# Reading an antibody interface on an RTX family protein

An arginine on one strand of the target stood out in the starting model, where it met both antibody chains through a salt bridge, a hydrogen bond and ring contacts. The target was a protein, or possibly one domain of a protein, from the RTX family of calcium-binding cytotoxins and bacteriocins of Pseudomonadota. The binder was an antibody Fv.

Target sequence: MTVSGDSGGRSSGDDNDSLYGGNGNDVLEGGTGNDYLSGEGGSDTYVFNSGWGQDTINNYDTTSGRSDVIAFGTGIATDQLWFRRVNADLEVSLIGSTDKTTLSNWYAGSVYHVDQFTTADGKRLSDTQVDSLVQAMASFSPPVSGQTTLPQNYRDALEGVIAANWK

Starting Fv: VH: EVQLVQSGAEVKKPGESLKISCKGSGYDFTNVLIGWVRQMPGKGLEWMGIINHFISYTRYSPSFQGQVTISADKSITTAYLQWSSLKASDTAMYYCAREDIKSPDHPLDLWGQGTLVTVSS VL: DIVMTQTPLSSPVTLGQPASISCRSSQSLAYNDDYTYLSWLQQRPGQPPRLLIYEVSNRYSGVPDRFSGSGAGTDFTLKISRVEAEDVGVYYCMQSLHDSPTFGGGTKVEIK

A model of the two together, with the target as the first chain:
């Protein structure tokens, strides 16, 4: 299902969907399933709750003064989010699960960036701090299926960098 | 154009120290990690360890923990493999290889030419 | 550690004929991020290893199409459809799923 408009919420439920925000400030939530999300112009918010599936965001947006956000829902902690670069794309995944969001062309130019990531407990990560996490997490493979907390050796290496960048 | 260039062959005696180098060139080397691989004469490949200089993190294969030191000089993109006291059993070819942060699906996609270390009385 | 077992140890092949190399891992190399962390390396005589195949079946840049990889889970195969003289060397499978990559014992391909 495709959902588009000026301002307001966009939710597509369980199917594999394409959501387009159009001009204006939009809230896009694909729900479950493997969704494609594009806020287009304006300041847009992409909402992800546990179980979101494998989604793709294209956030190409040249709007002056925009503030685009990825918001992770209740129960998703900053040390459960795994950041990995794959060619021009940024992947953000929930550890121990198959939930993954691919931000298309993140490394092709800042016009593709969201401006920040947030967690429900109020932590924030700016787009300029993403690479600190990507570089640090490159020391490891993501935790294996079912590991919803970082193993001790991962935590020893990564917890300082996570805490330094998520404010 | 894109290379890992290792220091030259070494002939050493048991008990001597040694530090060999691996220098990256020809690309954006701020997105790579360097690993080391040993190949004993006539044998297969053995992963020794890796360094992530962004977070000052070094990880060793259990077989090599405490046997060697892996280090890096971030300003010139050079990684090092070092022994404080060589043994005859350290005689081998040593390779460095990169893990490109940009391409996690093909690790060890670039290899140095190798450094032959010979340890004999 | 994930143990990688290769067969055969030696594969003498008539020039122009196919070669097939098997690799088995002690545990699945598939992961919940949709990647399978299995690669193949080629080491020609007197040369460093080079990456040949990544993620089971993808040829690395500059690798001829006579090389193909296949498999899933714990069982993988490298095939050379028509062996040429330049294909002489040792072939290694490699896993990169866990903290420490591990290699198969190698398969020597030689012209008989």
């Amino acid at each position: 299902m495709t959902v588009s408009g000026d301002s307001g919420g966009r939710s597509s439920g369980d199917d594999n969907d394409s959501l387009y925000g159009g001009n204006g400030n939009d809230v896009l939530e694909g729900g479950t399933g493997n969704d494609y999300l594009s806020g287009e112009g304006g300041s847009d918010t992409y909402v992800f709750n546990s179980g979101w599936g494998q989604d793709t965001i294209n956030n190409y947006d040249t709007t002056s003064g925009r503030s685009d956000v990825i918001a992770f829902g209740t129960g998703i902690a900053t040390d459960q989010l795994w950041f990995r670069r794959v060619n021009a794309d940024l992947e953000v995944s929930l550890i121990g699960s198959t939930d993954k969001t691919t931000l298309s062309n993140w490394y092709a130019g800042s016009v593709y960036h969201v401006d920040q990531f947030t967690t429900a407990d109020g932590k924030r990560l700016s787009d300029t701090q993403v690479d600190s996490l990507v570089q640090a997490m490159a020391s490891f493979s993501p935790p294996v299926s079912g590991q919803t907390t970082l193993p001790q050796n991962y935590r020893d290496a990564l917890e300082g960098v996570i805490a330094a960048n998520w404010k | 154009e894109v290379q890992l260039v290792q220091s030259g062959a070494e002939v050493k005696k048991p008990g001597e120290s040694l530090k060999i180098s691996c220098k990256g060139s020809g690309y954006d080397f701020t997105n790579v990690l360097i690993g080391w691989v040993r190949q004993m004469p006539g044998k297969g490949l053995e992963w020794m360890g890796i360094i992530n200089h962004f977070i000052s993190y070094t990880r060793y294969s259990p077989s090599f923990q405490g046997q060697v030191t892996i280090s890096a000089d971030k300003s010139i993109t050079t990684a090092y493999l070092q022994w404080s006291s060589l043994k005859a059993s350290d005689t081998a070819m040593y390779y460095c290889a990169r893990e490109d942060i940009k391409s996690p699906d093909h690790p060890l996609d670039l290899w140095g030419q190798g450094t032959l270390v010979t340890v004999s009385s | 550690d994930i143990v990688m077992t290769q067969t055969p140890l030696s594969s003498p092949v008539t020039l122009g004929q196919p070669a097939s190399i098997s690799c088995r891992s002690s545990q699945s190399l598939a992961y919940n991020d949709d990647y399978t962390y299995l690669s193949w390396l080629q080491q020609r005589p007197g040369q460093p290893p080079r990456l040949l195949i990544y993620e089971v079946s993808n040829r690395y840049s500059g690798v001829p199409d006579r090389f193909s990889g296949s498999g899933a889970g714990t069982d993988f195969t490298l095939k050379i459809s028509r062996v040429e003289a330049e294909d002489v060397g040792v072939y290694y499978c490699m896993q990169s799923l866990h903290d420490s990559p591990t290699f198969g014992g190698g398969t020597k391909v030689e012209i008989k």

Residues are numbered sequentially along each chain, without an antibody numbering scheme. All structures and outcomes here were computed, and none was confirmed by experiment. Each variant was made from, and compared with, the current lead, meaning the best design up to that point.

## 1. Heavy-chain I55D and I101A

Heavy-chain I55 in CDR-H2 rested against target A136, while I101 in CDR-H3 lay against target Q135 and A138. Replacing both greatly reduced predicted binding, and the starting design remained the current lead.

The Fv adopted a different pose. D55 touched target G160 and hydrogen-bonded to the V161 backbone, while A101 met target F140. Putting a charge on a nonpolar surface and shortening a hydrophobic side chain could each have undermined the original fit, but their effects could not be separated.

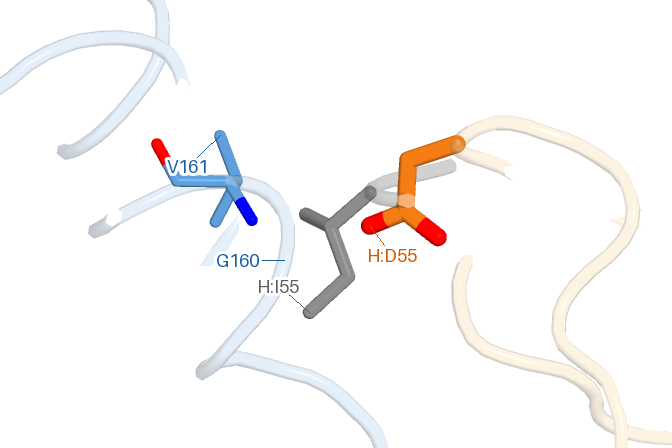
Heavy-chain I55D near target G160 and V161, with the old binder laid onto the new pose, the old side chain gray, the new one orange and target residues blue. The close-ups each come from a single predicted structure, whose polar contacts are dashed; the text follows the consensus of the predictions, so the two can differ.

## 2. Heavy-chain N52Y

In CDR-H2, heavy-chain N52 formed hydrogen bonds with target S139 and the backbone of Q135. With tyrosine there, predicted binding fell sharply, and the substitution was dropped.

The variant could not be placed reliably on the target, so its contacts were unknown. Asparagine's compact amide can both donate and accept hydrogen bonds, and a bulky ring probably could neither fit the space nor reproduce that geometry.

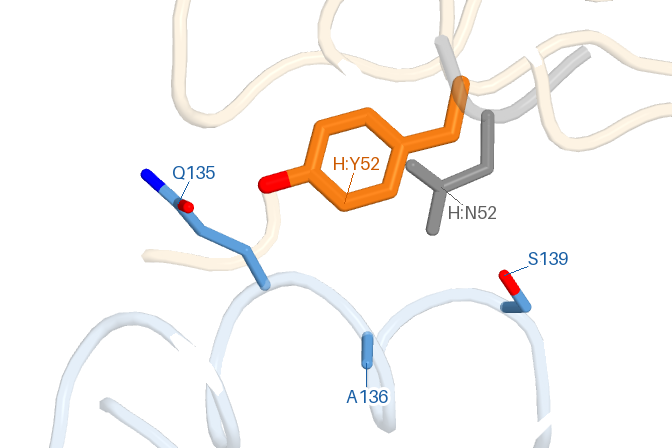
Heavy-chain N52Y laid onto the earlier design's pose, with target Q135, A136 and S139.

## 3. Heavy-chain Y57W and K102R

Heavy-chain Y57 in CDR-H2 covered target S139, F140 and A157. K102 in CDR-H3 lay along target R85 and shared a backbone-to-backbone hydrogen bond with target N87. The pair reduced predicted binding and was not kept.

Both new residues retained those partners, and heavy-chain N52 even gained a hydrogen bond to the target A136 backbone. The contacts therefore did not explain the decline, and neither substitution could be singled out.

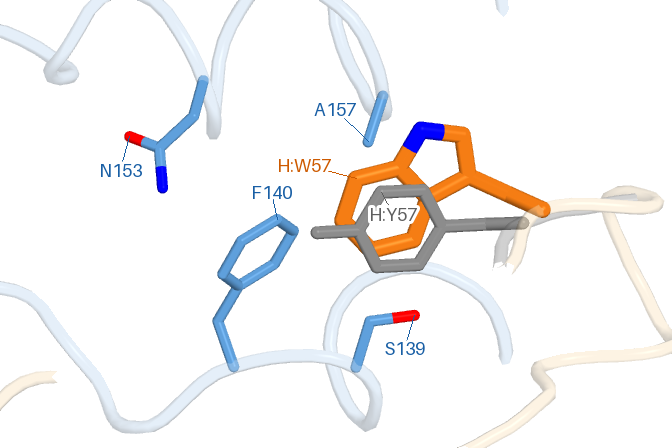
Heavy-chain Y57W with target S139, F140, N153 and A157.

## 4. Heavy-chain L33Y and F54L

Both positions faced the same target helix, with heavy-chain L33 in CDR-H1 touching A138 and F54 in CDR-H2 touching Q135. Predicted binding was much reduced, leaving the current lead in place.

No trustworthy pose emerged. Tyrosine may have crowded the helix, or leucine may have lacked the flat face that phenylalanine offered to Q135, but either explanation remained a guess.

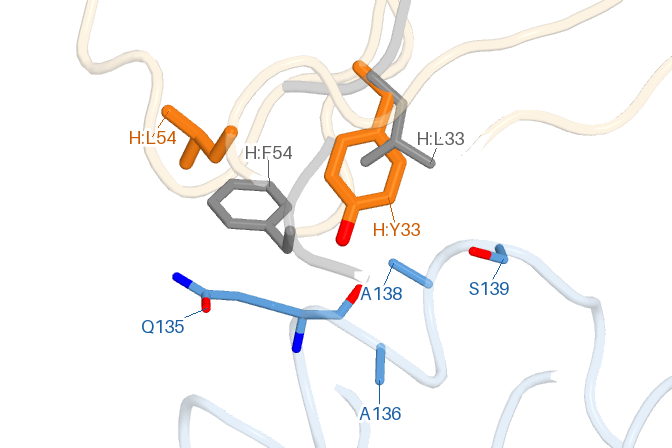
Heavy-chain L33Y and F54L laid onto the earlier design's pose, with target Q135, A136, A138 and S139.

## 5. Heavy-chain F54H and light-chain L97I

Heavy-chain F54 leaned on target Q135, and light-chain L97 in CDR-L3 used its backbone to hydrogen-bond with target S141. Together the substitutions improved predicted binding, and both were carried forward in the current lead.

H54 and I97 preserved those interactions, while heavy-chain I55 gained contact with target V161. Histidine kept a flat ring but added polarity, which may have suited a glutamine neighbour. A small adjustment that seated I55 more fully was also plausible. Neither substitution was tested alone, so the credit belonged to the pair.

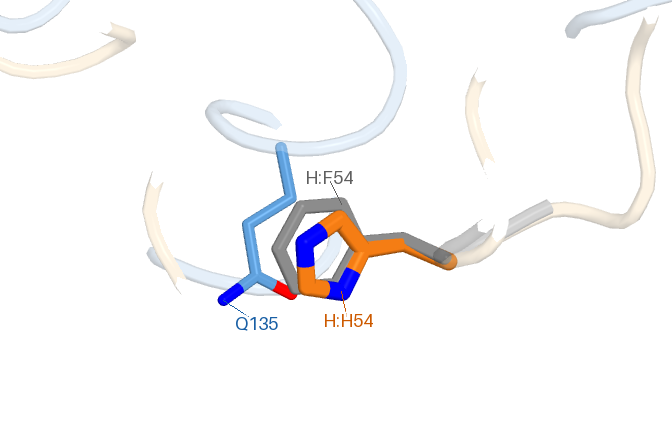
Heavy-chain F54H beside target Q135.

## 6. Light-chain D34E

In the current lead, light-chain D34 in CDR-L1 formed a salt bridge with target K100. Lengthening it to glutamate left predicted binding essentially unchanged, so aspartate stayed.

E34 kept the salt bridge and added a hydrogen bond to target Q54, and heavy-chain S103 gained one to target N87. The preserved charge probably explained the tolerance. Extra hydrogen bonds often add little when their partners could bond with water instead.

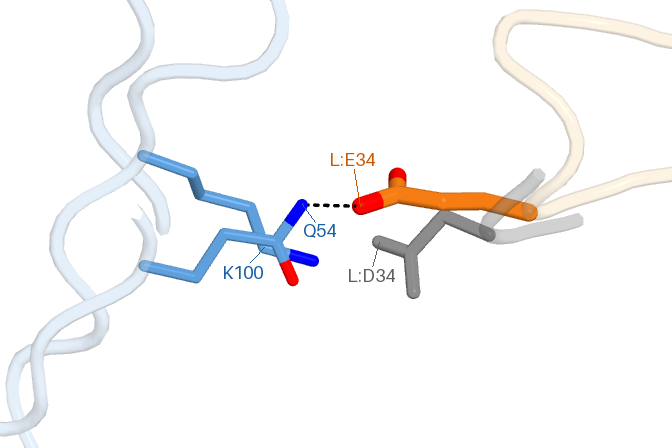
Light-chain D34E with target Q54 and K100.

## 7. Light-chain N32W

Light-chain N32 in CDR-L1 sat against target T98 and S145, hydrogen-bonding with S145 and the S97 backbone. Tryptophan made no appreciable difference to predicted binding and was not adopted.

The indole spread across target S97 and the loop from P142 to S145, with a hydrogen bond to the P143 backbone. Its broader coverage may simply have offset the polar interactions it replaced.

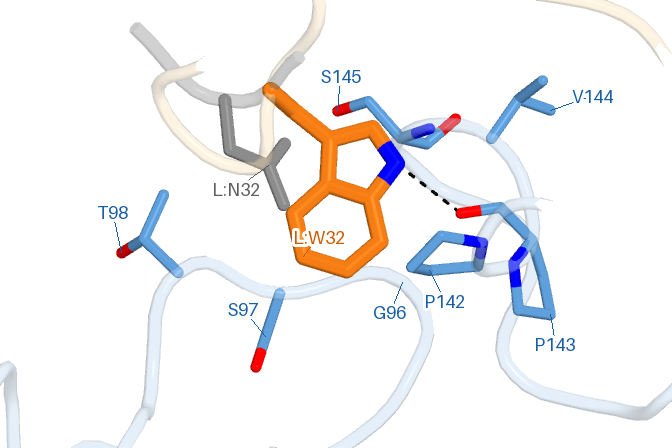
Light-chain N32W with target G96 to T98 and P142 to S145.

## 8. Heavy-chain I55L and S103Q

Heavy-chain I55 nestled against target A136 and V161, whereas S103 in CDR-H3 only grazed target N87. A large reduction in predicted binding followed, and both substitutions were discarded.

The prediction gave no dependable arrangement of the complex. Leucine branches at a different carbon from isoleucine and may have fitted poorly, or the longer glutamine may have disturbed CDR-H3. This variant could not distinguish the two.

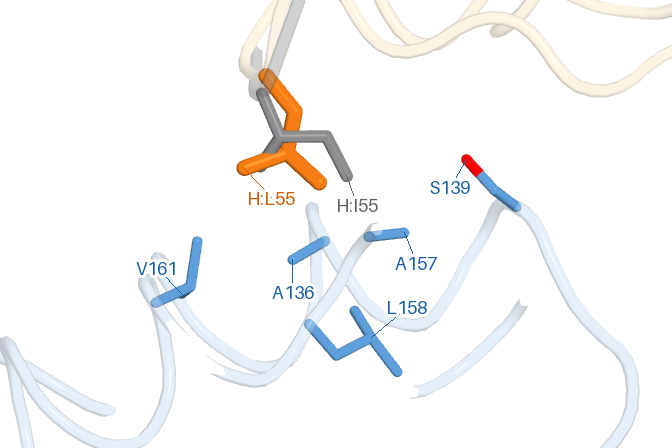
Heavy-chain I55L with target A136, S139, A157, L158 and V161.

## 9. Light-chain N32L

Leucine offered a similar size to light-chain N32, without the amide, at a position that hydrogen-bonded to target S97 and S145 and touched T98. Predicted binding held about level, and asparagine was retained.

L32 contacted only target S145, and light-chain S96 lost its backbone hydrogen bond to target S141. Taken with the tryptophan result, this suggested that position 32 was permissive and its original hydrogen bonds dispensable.

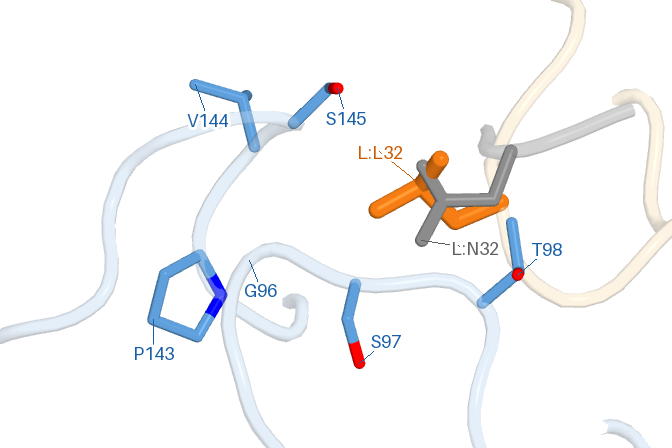
Light-chain N32L with target G96 to T98 and P143 to S145.

## 10. Heavy-chain I101A and light-chain S100P

Heavy-chain I101 pressed against target Q135 and A138, while light-chain S100 in CDR-L3 had no consistent target partner. This combination strongly reduced predicted binding, and the current lead stood.

A101 only brushed target R85, V134 and A138, and P100 found no stable contact either. Light-chain Y35 gained packing against target E91, but heavy-chain I55 lost target V161, light-chain N32 lost its packing against target S145, and light-chain D99 lost its hydrogen bond to target N153.

Both variants containing I101A fared badly, hinting that the isoleucine's bulk mattered. It was never changed alone, however, and here proline could have distorted CDR-L3.

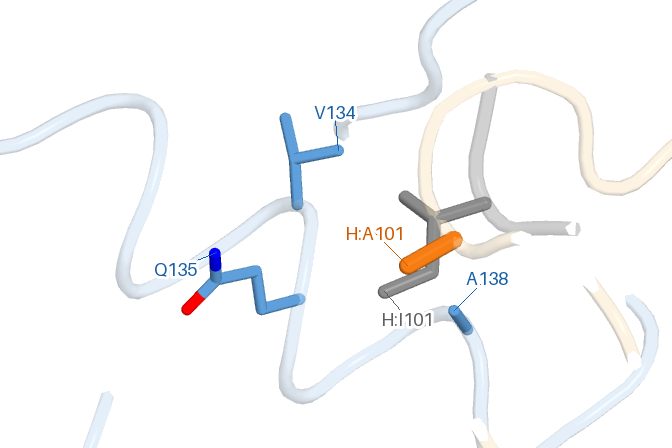
Heavy-chain I101A with target V134, Q135 and A138.

## 11. Light-chain Y35F

Light-chain Y35 in CDR-L1 lay against target R84 and hydrogen-bonded to target E91. Predicted binding improved when the hydroxyl was removed, and Y35F joined the current lead.

F35 stayed against R84 and also reached target V86. The E91 bond disappeared, as did the backbone bond from light-chain S96 to target S141. A wholly nonpolar ring probably settled more comfortably between the arginine and valine, outweighing those losses.

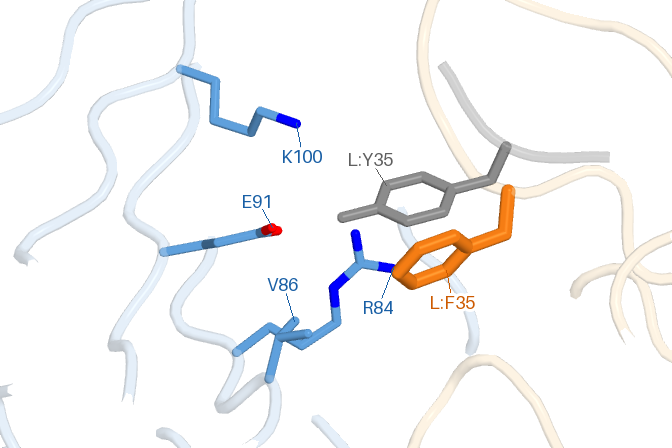
Light-chain Y35F with target R84, V86, E91 and K100.

## 12. Light-chain Y31F

Also in CDR-L1, light-chain Y31 touched target V144 and hydrogen-bonded to the target P142 backbone. Removing this hydroxyl left predicted binding much as it was, and tyrosine stayed.

F31 kept the V144 contact without the hydrogen bond. The hydroxyl apparently contributed little, and unlike at position 35, its removal brought no new partner.

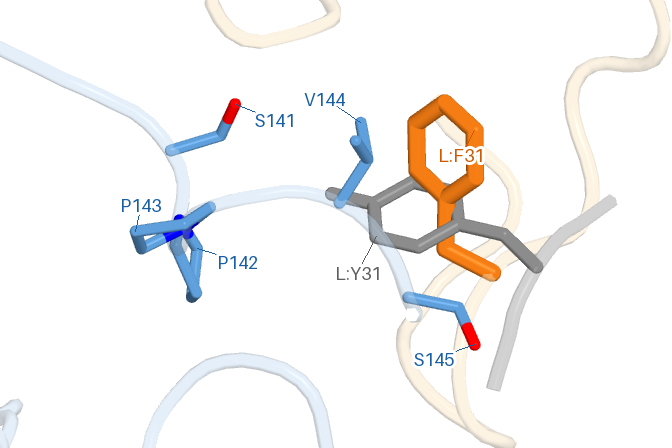
Light-chain Y31F beside target S141 to S145.

## 13. Light-chain F35I

The ring of light-chain F35 spanned target R84 and V86. Isoleucine reduced predicted binding, so phenylalanine was kept.

I35 made only glancing contact with R84 and no longer reached V86. Hydrophobicity alone seemed insufficient, since both aromatic residues tried here had the reach and flat surface to lie against the arginine.

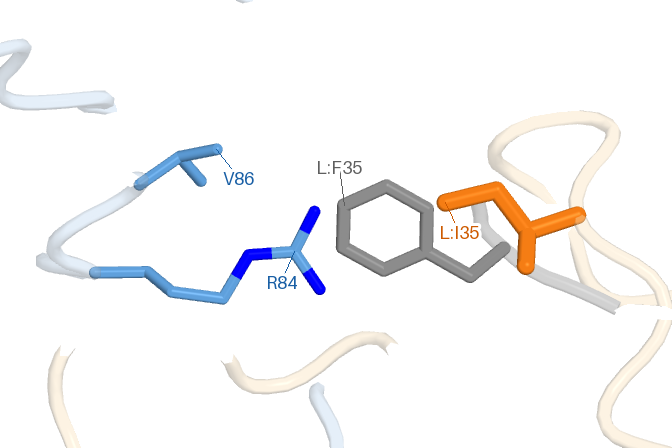
Light-chain F35I with target R84 and V86.

## 14. Heavy-chain Y57H and light-chain F35S

Heavy-chain Y57 lay over target S139, F140 and A157, and light-chain F35 over target R84 and V86. Predicted binding dropped steeply, and neither substitution was retained.

H57 still touched F140 and A157 and formed a hydrogen bond with S139, whereas S35 had no persistent target contact. Losing the ring at position 35 was a plausible cause, consistent with F35I, although a cost from Y57H could not be excluded.

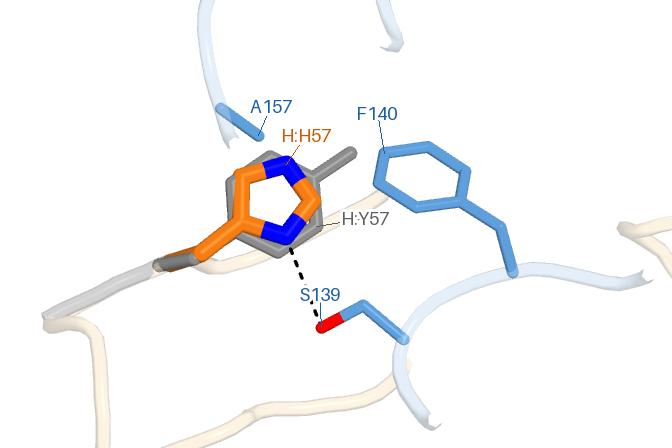
Heavy-chain Y57H with target S139, F140 and A157.

## The resulting design and what the predictions favored

The best design overall was variant 11, carrying heavy-chain F54H and light-chain Y35F and L97I. Its predicted binding was improved over the start, and its interface was modelled with confidence.

Final Fv: VH: EVQLVQSGAEVKKPGESLKISCKGSGYDFTNVLIGWVRQMPGKGLEWMGIINHHISYTRYSPSFQGQVTISADKSITTAYLQWSSLKASDTAMYYCAREDIKSPDHPLDLWGQGTLVTVSS VL: DIVMTQTPLSSPVTLGQPASISCRSSQSLAYNDDFTYLSWLQQRPGQPPRLLIYEVSNRYSGVPDRFSGSGAGTDFTLKISRVEAEDVGVYYCMQSIHDSPTFGGGTKVEIK

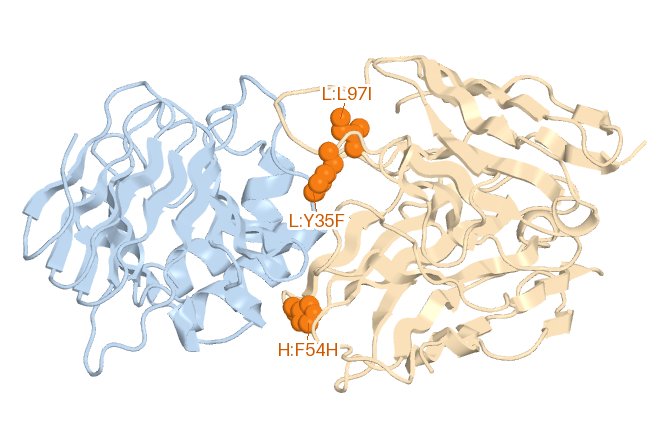
The whole final complex, with the target pale blue, the binder pale orange and side chains that differ from the start as orange spheres.

Around target R84 and V86, the predictions favored an aromatic ring at light-chain 35, with phenylalanine ahead of both tyrosine and isoleucine. In the final model, R84 also had a salt bridge with light-chain D34, a hydrogen bond with light-chain Y37 and contact with heavy-chain P104.

Along target Q135 to F140 and the helix bearing A157 and V161, they favored a compact polar residue at heavy-chain 52. On the weaker evidence of paired substitutions, they also favored keeping heavy-chain L33, I55 and I101 as aliphatic contacts, with histidine at 54 and tyrosine at 57.

Light-chain 31, 32 and 34 tolerated the substitutions tried, without predicted gain. The changes to avoid were a bulky ring at heavy-chain 52, loss of the ring at light-chain 35 and, more tentatively, reshaping, shrinking or charging the heavy chain's aliphatic contacts.